# Nanobody variants against Glu S.griseus protease inhibitor

The target is Glu S.griseus protease inhibitor, from rosids.

Target sequence: MADVCSDTGKSSWPELVGINGEVAAKIIVRENPKVGAGIVKEGMMVTMDFRCDRVRVWVDKYGIVKNIPHIG

Starting nanobody, numbered sequentially rather than by an antibody scheme: EVQLLESGGGEVQPGGSLRLSCAASGFTISSADMSWYRQAPGKQREWVSTIFTDGSTYYAESVKGRFTISRDNAKNTLYLQMSSLRAEDTAVYYCAKGPDGGWYSIESDRYVGYWGQGTLVTVKP

Predicted complex (target, then binder):
Amino acid sequence: MADVCSDTGKSSWPELVGINGEVAAKIIVRENPKVGAGIVKEGMMVTMDFRCDRVRVWVDKYGIVKNIPHIG
Amino acid sequence: EVQLLESGGGEVQPGGSLRLSCAASGFTISSADMSWYRQAPGKQREWVSTIFTDGSTYYAESVKGRFTISRDNAKNTLYLQMSSLRAEDTAVYYCAKGPDGGWYSIESDRYVGYWGQGTLVTVKP
């Protein structure tokens, strides 16, 4: 998984678990300007594809990041 | 309802300056991340600059130090001040607004929500 996306820069943000999801998404795009980052609520249906320019920020019902955001 | 109307393009000599404007309607410009992109003939569209809602700005390496993005909230208008223009700056320049609904991006045009029609900048050789 990691080497499928050559030279995309930072690809994982373990430090953002536990913060507000919108704040996290803004940090992600500032630290890697080549990706888009978006909020996805826990339990929502998403596509099963993989993309090198996307970071899904999974949040709980309070909007708090629950999973490590990463490219995918 | 969201509309973006670029203006200010034209012909200019190398080393010259132009200011592009993007009049926004249907939303308050200070409430959205705003960007400029450009597309040269036969090339992929490329990101030029972004201003976030908090006022922070970002630039492509090819334009740093020569271009300045800004906005005038009273006029609801985005600007791109271009100086020290070069032949490789020749392109159609597009104003862009981020999407409604929680997606954020800087360089990627896949997450642009709304585009203007573009304004042509030609830097003569």

All structures and changes in binding described here are computed predictions, and none has been checked by measurement.

## Candidate 1

Problem: The binder's Gly102, in CDR3, makes a backbone hydrogen bond with target Ile39. What does G102V do?

Solution: The modelled interaction gets far weaker, and no reliable binding pose emerges. The loop may need a backbone shape that glycine allows and branched valine resists.

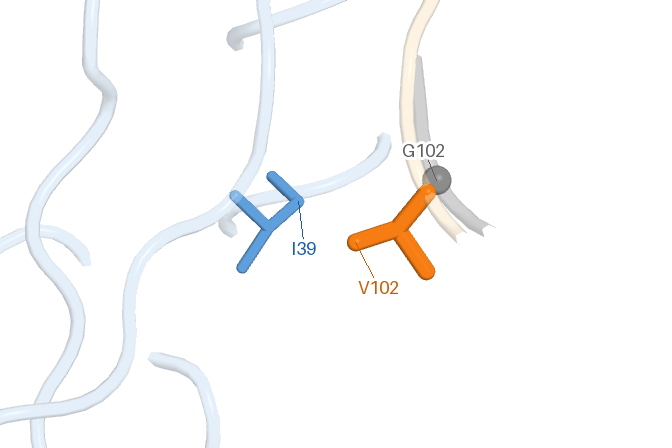
G102V beside target Ile39, with the old side chain gray, the new one orange and target residues blue. Only one of the repeated predictions is pictured each time, with dashes for its possible hydrogen bonds; the text counts only contacts that most of the models share.

## Candidate 2

Problem: Next along CDR3, Trp103 lies against target Gly36, Ala37, Gly38 and Arg54. How does W103F fare?

Solution: It comes out behind in the prediction, with its placement uncertain. Glycines leave a strand's backbone exposed, and tryptophan's double ring probably covers that surface better than phenylalanine does.

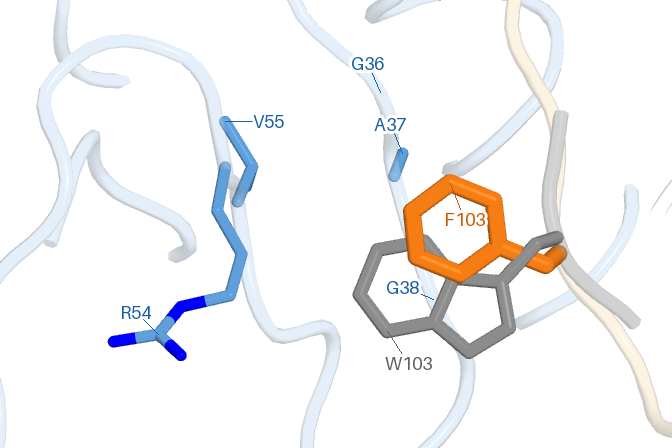
W103F with target Gly36, Ala37, Gly38 and Arg54.

## Candidate 3

Problem: Ser108 in CDR3 only grazes target Pro33, Lys34 and Asp53. What follows from S108N?

Solution: The mutation is predicted to stabilize the complex and enters the baseline. Asn108 hydrogen bonds to Asp53 and the backbone of Lys34, so its longer reach seems to bridge two target loops. In CDR2, Tyr58 gains a hydrogen bond to target Arg30, while Phe52 loses its packing against that arginine.

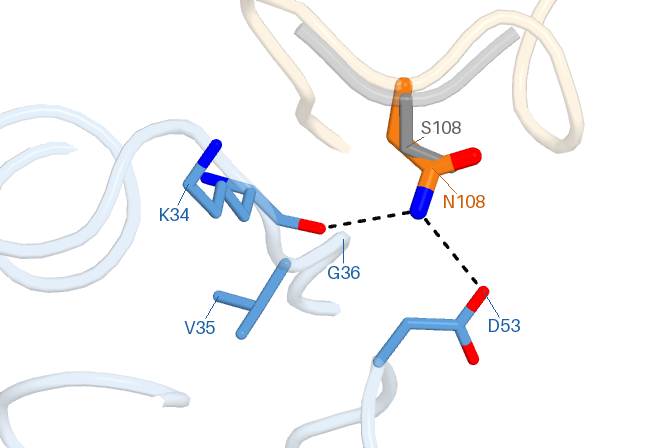
S108N with target Lys34 and Asp53.

## Candidate 4

Problem: The binder's Thr53, in CDR2, makes only glancing contact with target Lys26. Does removing a methyl group through T53S matter?

Solution: It is predicted to be helpful, and the baseline becomes T53S/S108N. Ser53 has no persistent contact with the target, so the contacts do not explain the gain.

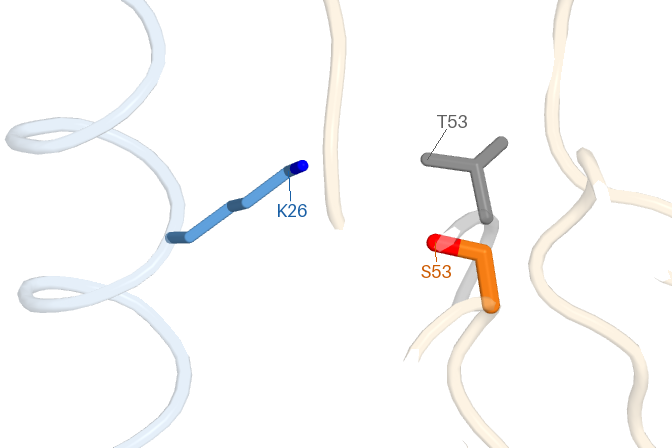
T53S near target Lys26.

## Candidate 5

Problem: In this baseline, Phe52 of CDR2 rests against Val29 and Arg30 on the target's helix. What happens with F52R?

Solution: This candidate comes out far behind in the prediction and has no well-defined pose. Arginine likely gives up hydrophobic packing while bringing positive charge toward target Lys26 and Arg30.

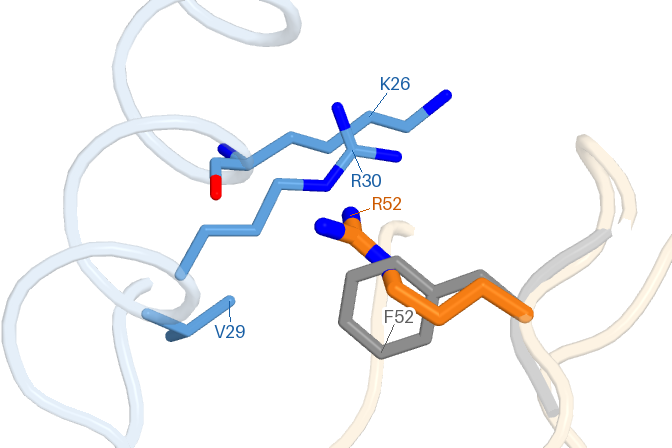
F52R overlaid on the baseline pose, with target Lys26, Val29 and Arg30.

## Candidate 6

Problem: Arg110 in CDR3 lies against target Arg51, although both are positive. What does reversing the charge with R110E do?

Solution: The modelled interaction gets weaker. Glu110 forms a salt bridge with Arg51 but sits near the negative target Asp53, and binder Ile106 loses contact with target Arg30. With opposite charges so close on the target, the reversal apparently trades one repulsion for another.

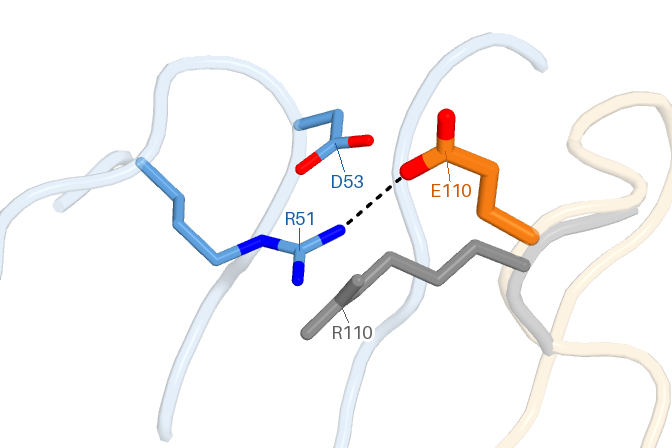
R110E with target Arg51 and Asp53.

## Candidate 7

Problem: Tyr111 in CDR3 touches target Gly36 and Asp53 and hydrogen bonds to the latter's backbone. How does Y111K compare?

Solution: It is predicted to destabilize the complex greatly, leaving no dependable pose. Any attraction between lysine and the aspartate seems too little to replace the ring's packing and hydrogen bond.

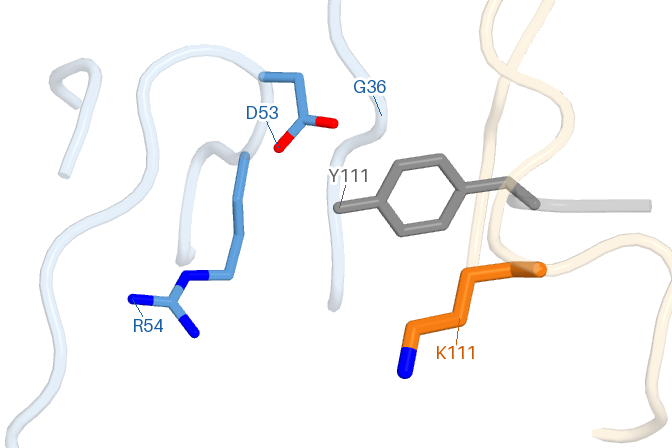
Y111K with target Gly36, Asp53 and Arg54.

## Candidate 8

Problem: Tyr58 in CDR2 leans on target Arg30. What comes of placing a negative charge there with Y58D?

Solution: The mutation is predicted to be very harmful, and the binder cannot be placed with confidence. Aspartate may be too short to pair well with Arg30, and it lacks a broad face for the arginine to rest on.

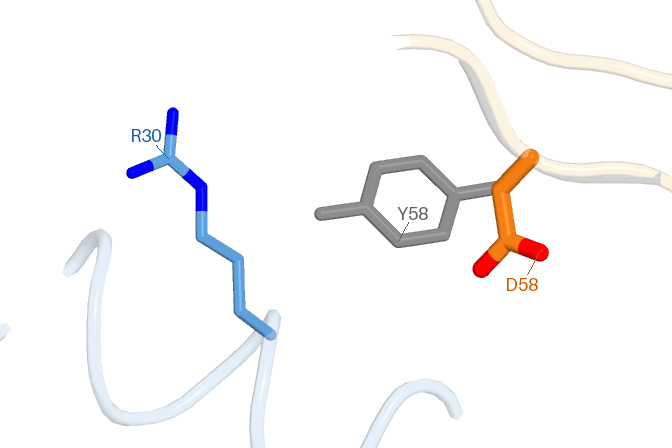
Y58D overlaid on the baseline pose, with target Arg30.

## Candidate 9

Problem: Tyr104 in CDR3 meets Ala25, Lys26 and Val29 of the target's helix, and its backbone hydrogen bonds to that of target Ala37. What is the effect of Y104I?

Solution: It comes out ahead in the prediction, making T53S/Y104I/S108N the baseline. Ile104 keeps all those contacts. Binder Trp103 now also reaches target Val55 and Arg56, and binder Ser105 hydrogen bonds to the backbone of target Val35, though the bond from Gly102 to target Ile39 is lost. A more compact hydrophobic side chain may let the loop settle better against the strands.

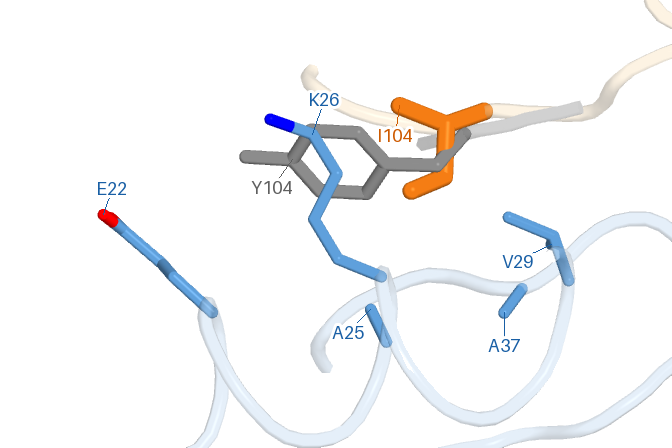
Y104I with target Ala25, Lys26, Val29 and Ala37.

## Candidate 10

Problem: The binder's Phe52 now sits against target Lys26 and Val29. What does one added hydroxyl, F52Y, change?

Solution: The modelled interaction gets much weaker. Tyr52 retains only Val29, binder Asp54 loses its salt bridge with Lys26, and binder Glu107 stops packing against target Lys34. The hydroxyl may fit poorly and shift the binder on the helix.

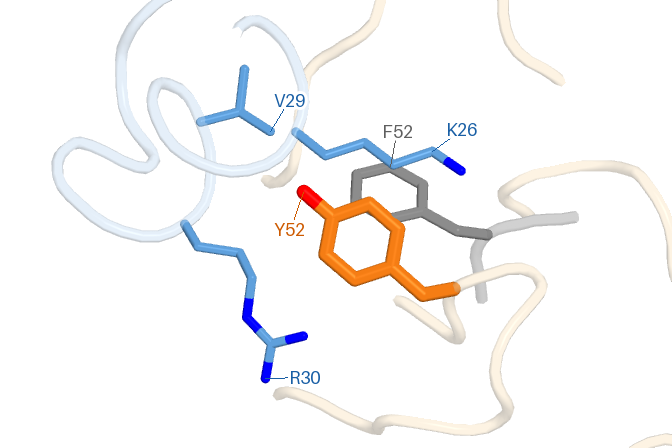
F52Y with target Lys26, Val29 and Arg30.

## Candidate 11

Problem: Binder Tyr111 still contacts target Gly36 and Asp53, with a hydrogen bond to the Asp53 backbone. How does a small amide fare in Y111N?

Solution: It falls far behind in the prediction. Asn111 merely brushes Gly36, and Ser105 loses its bond to target Val35, although Asn108 gains one to the Asp53 backbone. Asparagine appears too short to fill the ring's place.

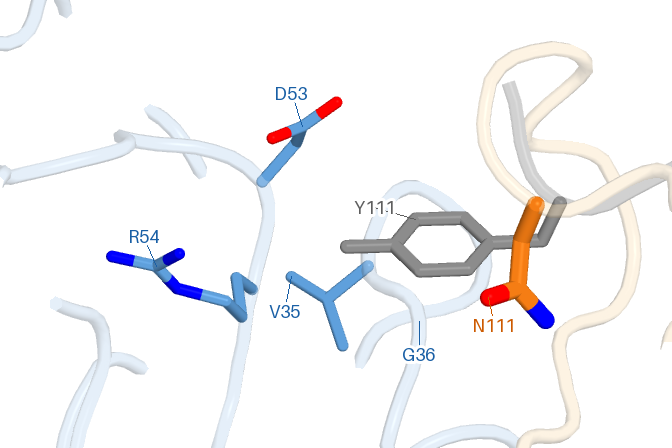
Y111N with target Val35, Gly36 and Asp53.

## Candidate 12

Problem: What if the same tyrosine, beside target Gly36 and Asp53, becomes an acid through Y111D?

Solution: A large destabilization is predicted, with no trustworthy pose. Losing the ring is probably costly again, and a negative charge near Asp53 may add to the cost.

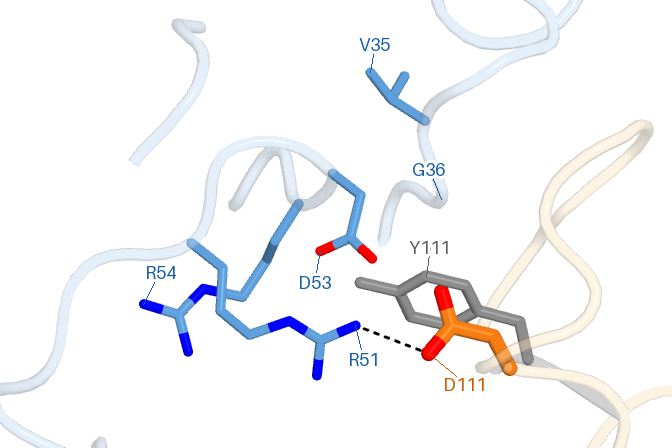
Y111D with target Gly36, Arg51, Asp53 and Arg54.

## Candidate 13

Problem: Y111W puts a larger aromatic group where tyrosine meets target Gly36 and Asp53. Which way does it go?

Solution: It comes out behind in the prediction, though by less than the other replacements so far at this position. Trp111 keeps the packing and the hydrogen bond and also touches target Arg54. The contacts alone do not explain the loss, but the bulkier ring may fit less comfortably.

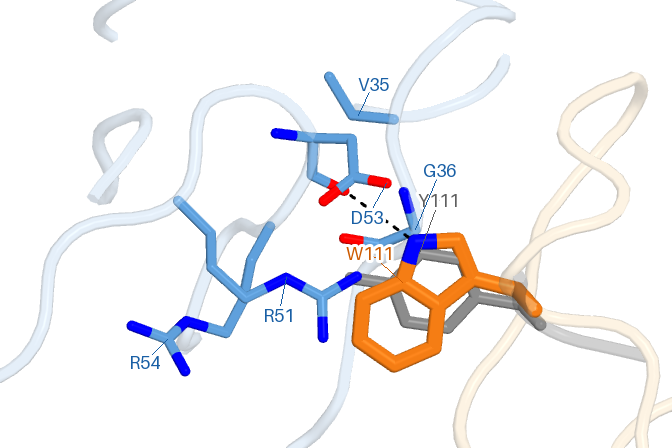
Y111W with target Gly36, Asp53 and Arg54.

## Candidate 14

Problem: Binder Asn108 hydrogen bonds to target Asp53 and the backbone of target Lys34. What does N108E bring?

Solution: The modelled interaction weakens sharply, and the pose becomes uncertain. Glutamate is longer, lacks the amide's hydrogen bond donor and probably repels Asp53.

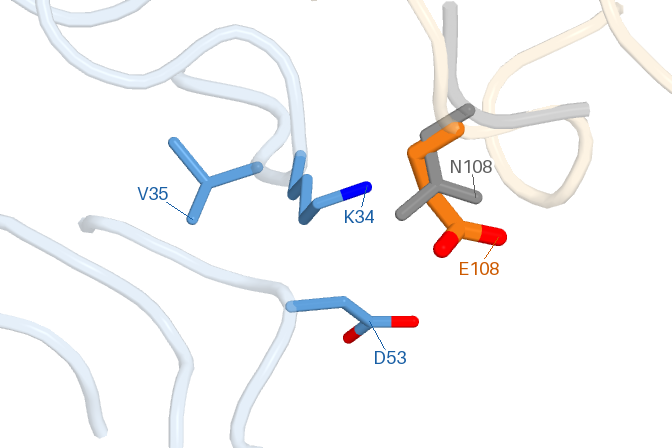
N108E with target Lys34, Val35 and Asp53.

## Candidate 15

Problem: N108D keeps the size of the asparagine that links target Lys34 and Asp53. How does this shorter acid do?

Solution: It too is predicted to be very harmful and yields no reliable pose. Since both acids fail, the likely cause is negative charge and the missing donor rather than length.

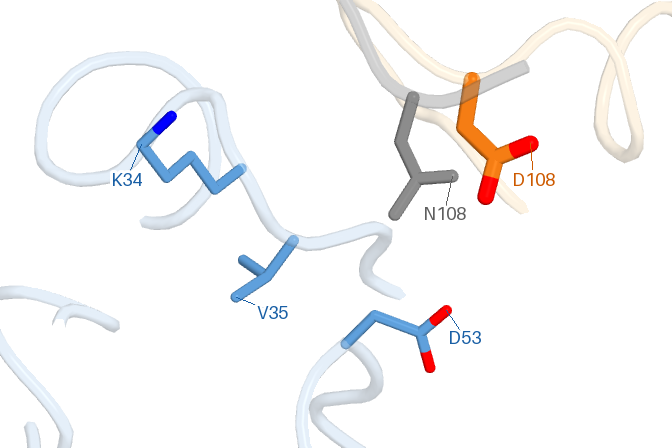
N108D with target Lys34, Val35 and Asp53.

## Candidate 16

Problem: Y111R swaps the binder's ring at target Gly36 and Asp53 for a flat, positive group. What is the result?

Solution: The candidate lands far behind in the prediction, without a clear pose. As with lysine, a flexible cation seems a poor substitute for the ring, perhaps more so with target Arg54 nearby.

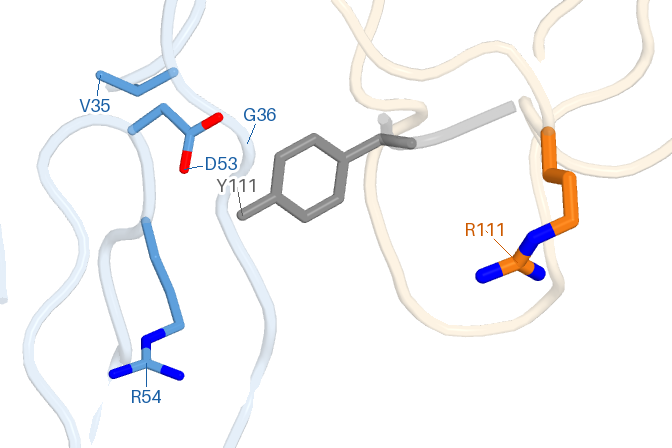
Y111R overlaid on the baseline pose, with target Gly36, Asp53 and Arg54.

## Candidate 17

Problem: Binder Ile104 nestles against target Ala25, Lys26 and Val29 and pairs its backbone with Ala37. What about I104E?

Solution: It is predicted to destabilize the complex severely, and no convincing pose is found. Burying a charge against alanine and valine probably costs more than Lys26 could repay.

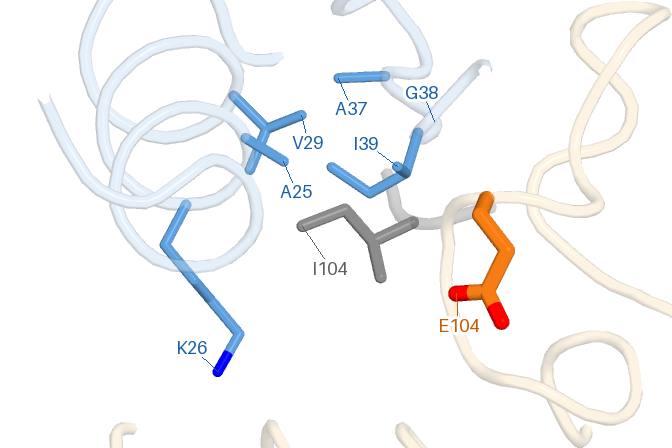
I104E overlaid on the baseline pose, with target Ala25, Lys26, Val29 and Ala37.

## Candidate 18

Problem: Ser105 in CDR3 hydrogen bonds to the backbone of target Val35. How does S105L turn out?

Solution: The modelled interaction gets far weaker, with the binder's position unresolved. Leucine has no hydroxyl for that bond and may be too bulky so near the target's backbone.

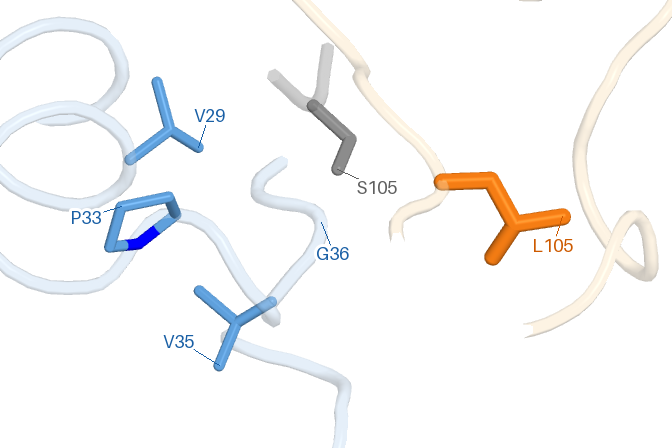
S105L overlaid on the baseline pose, with target Val29, Pro33, Val35 and Gly36.

## What the predictions favor

The best design is T53S/Y104I/S108N, which comes out far ahead of the start in the prediction and has a confidently modelled interface.

Final sequence: EVQLLESGGGEVQPGGSLRLSCAASGFTISSADMSWYRQAPGKQREWVSTIFSDGSTYYAESVKGRFTISRDNAKNTLYLQMSSLRAEDTAVYYCAKGPDGGWISIENDRYVGYWGQGTLVTVKP

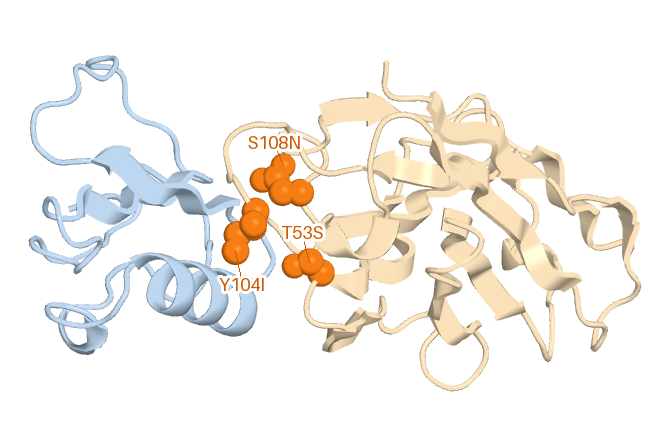
The final complex, with the target pale blue, the binder pale orange and the side chains that differ from the start as orange spheres.

CDR3 carries most of the modelled interface. The predictions favor glycine at binder position 102, tryptophan at 103 across the target's strands, and a compact hydrophobic residue at 104 against its helix. They also favor small, polar Ser105, a neutral amide at 108 and tyrosine at 111, each hydrogen bonding to the target's backbone. Arg110, which pairs with target Asp53 in the final model, is preferred to glutamate. Ile106 touches target Val29 and Pro33, and Glu107 forms a salt bridge with target Lys34, but neither is tested by mutation.

In CDR2, the predictions favor Phe52 and Tyr58 against the helix, where binder Asp54 pairs with target Lys26. Serine is preferred to threonine at 53, for no evident reason.

The changes to avoid are charges in place of the packing residues at 52, 58, 104 and 111, acids at 108, added bulk at 102 or 105, and even an extra hydroxyl at 52. In these predictions, a nearby opposite charge on the target does not make up for lost packing or hydrogen bonds.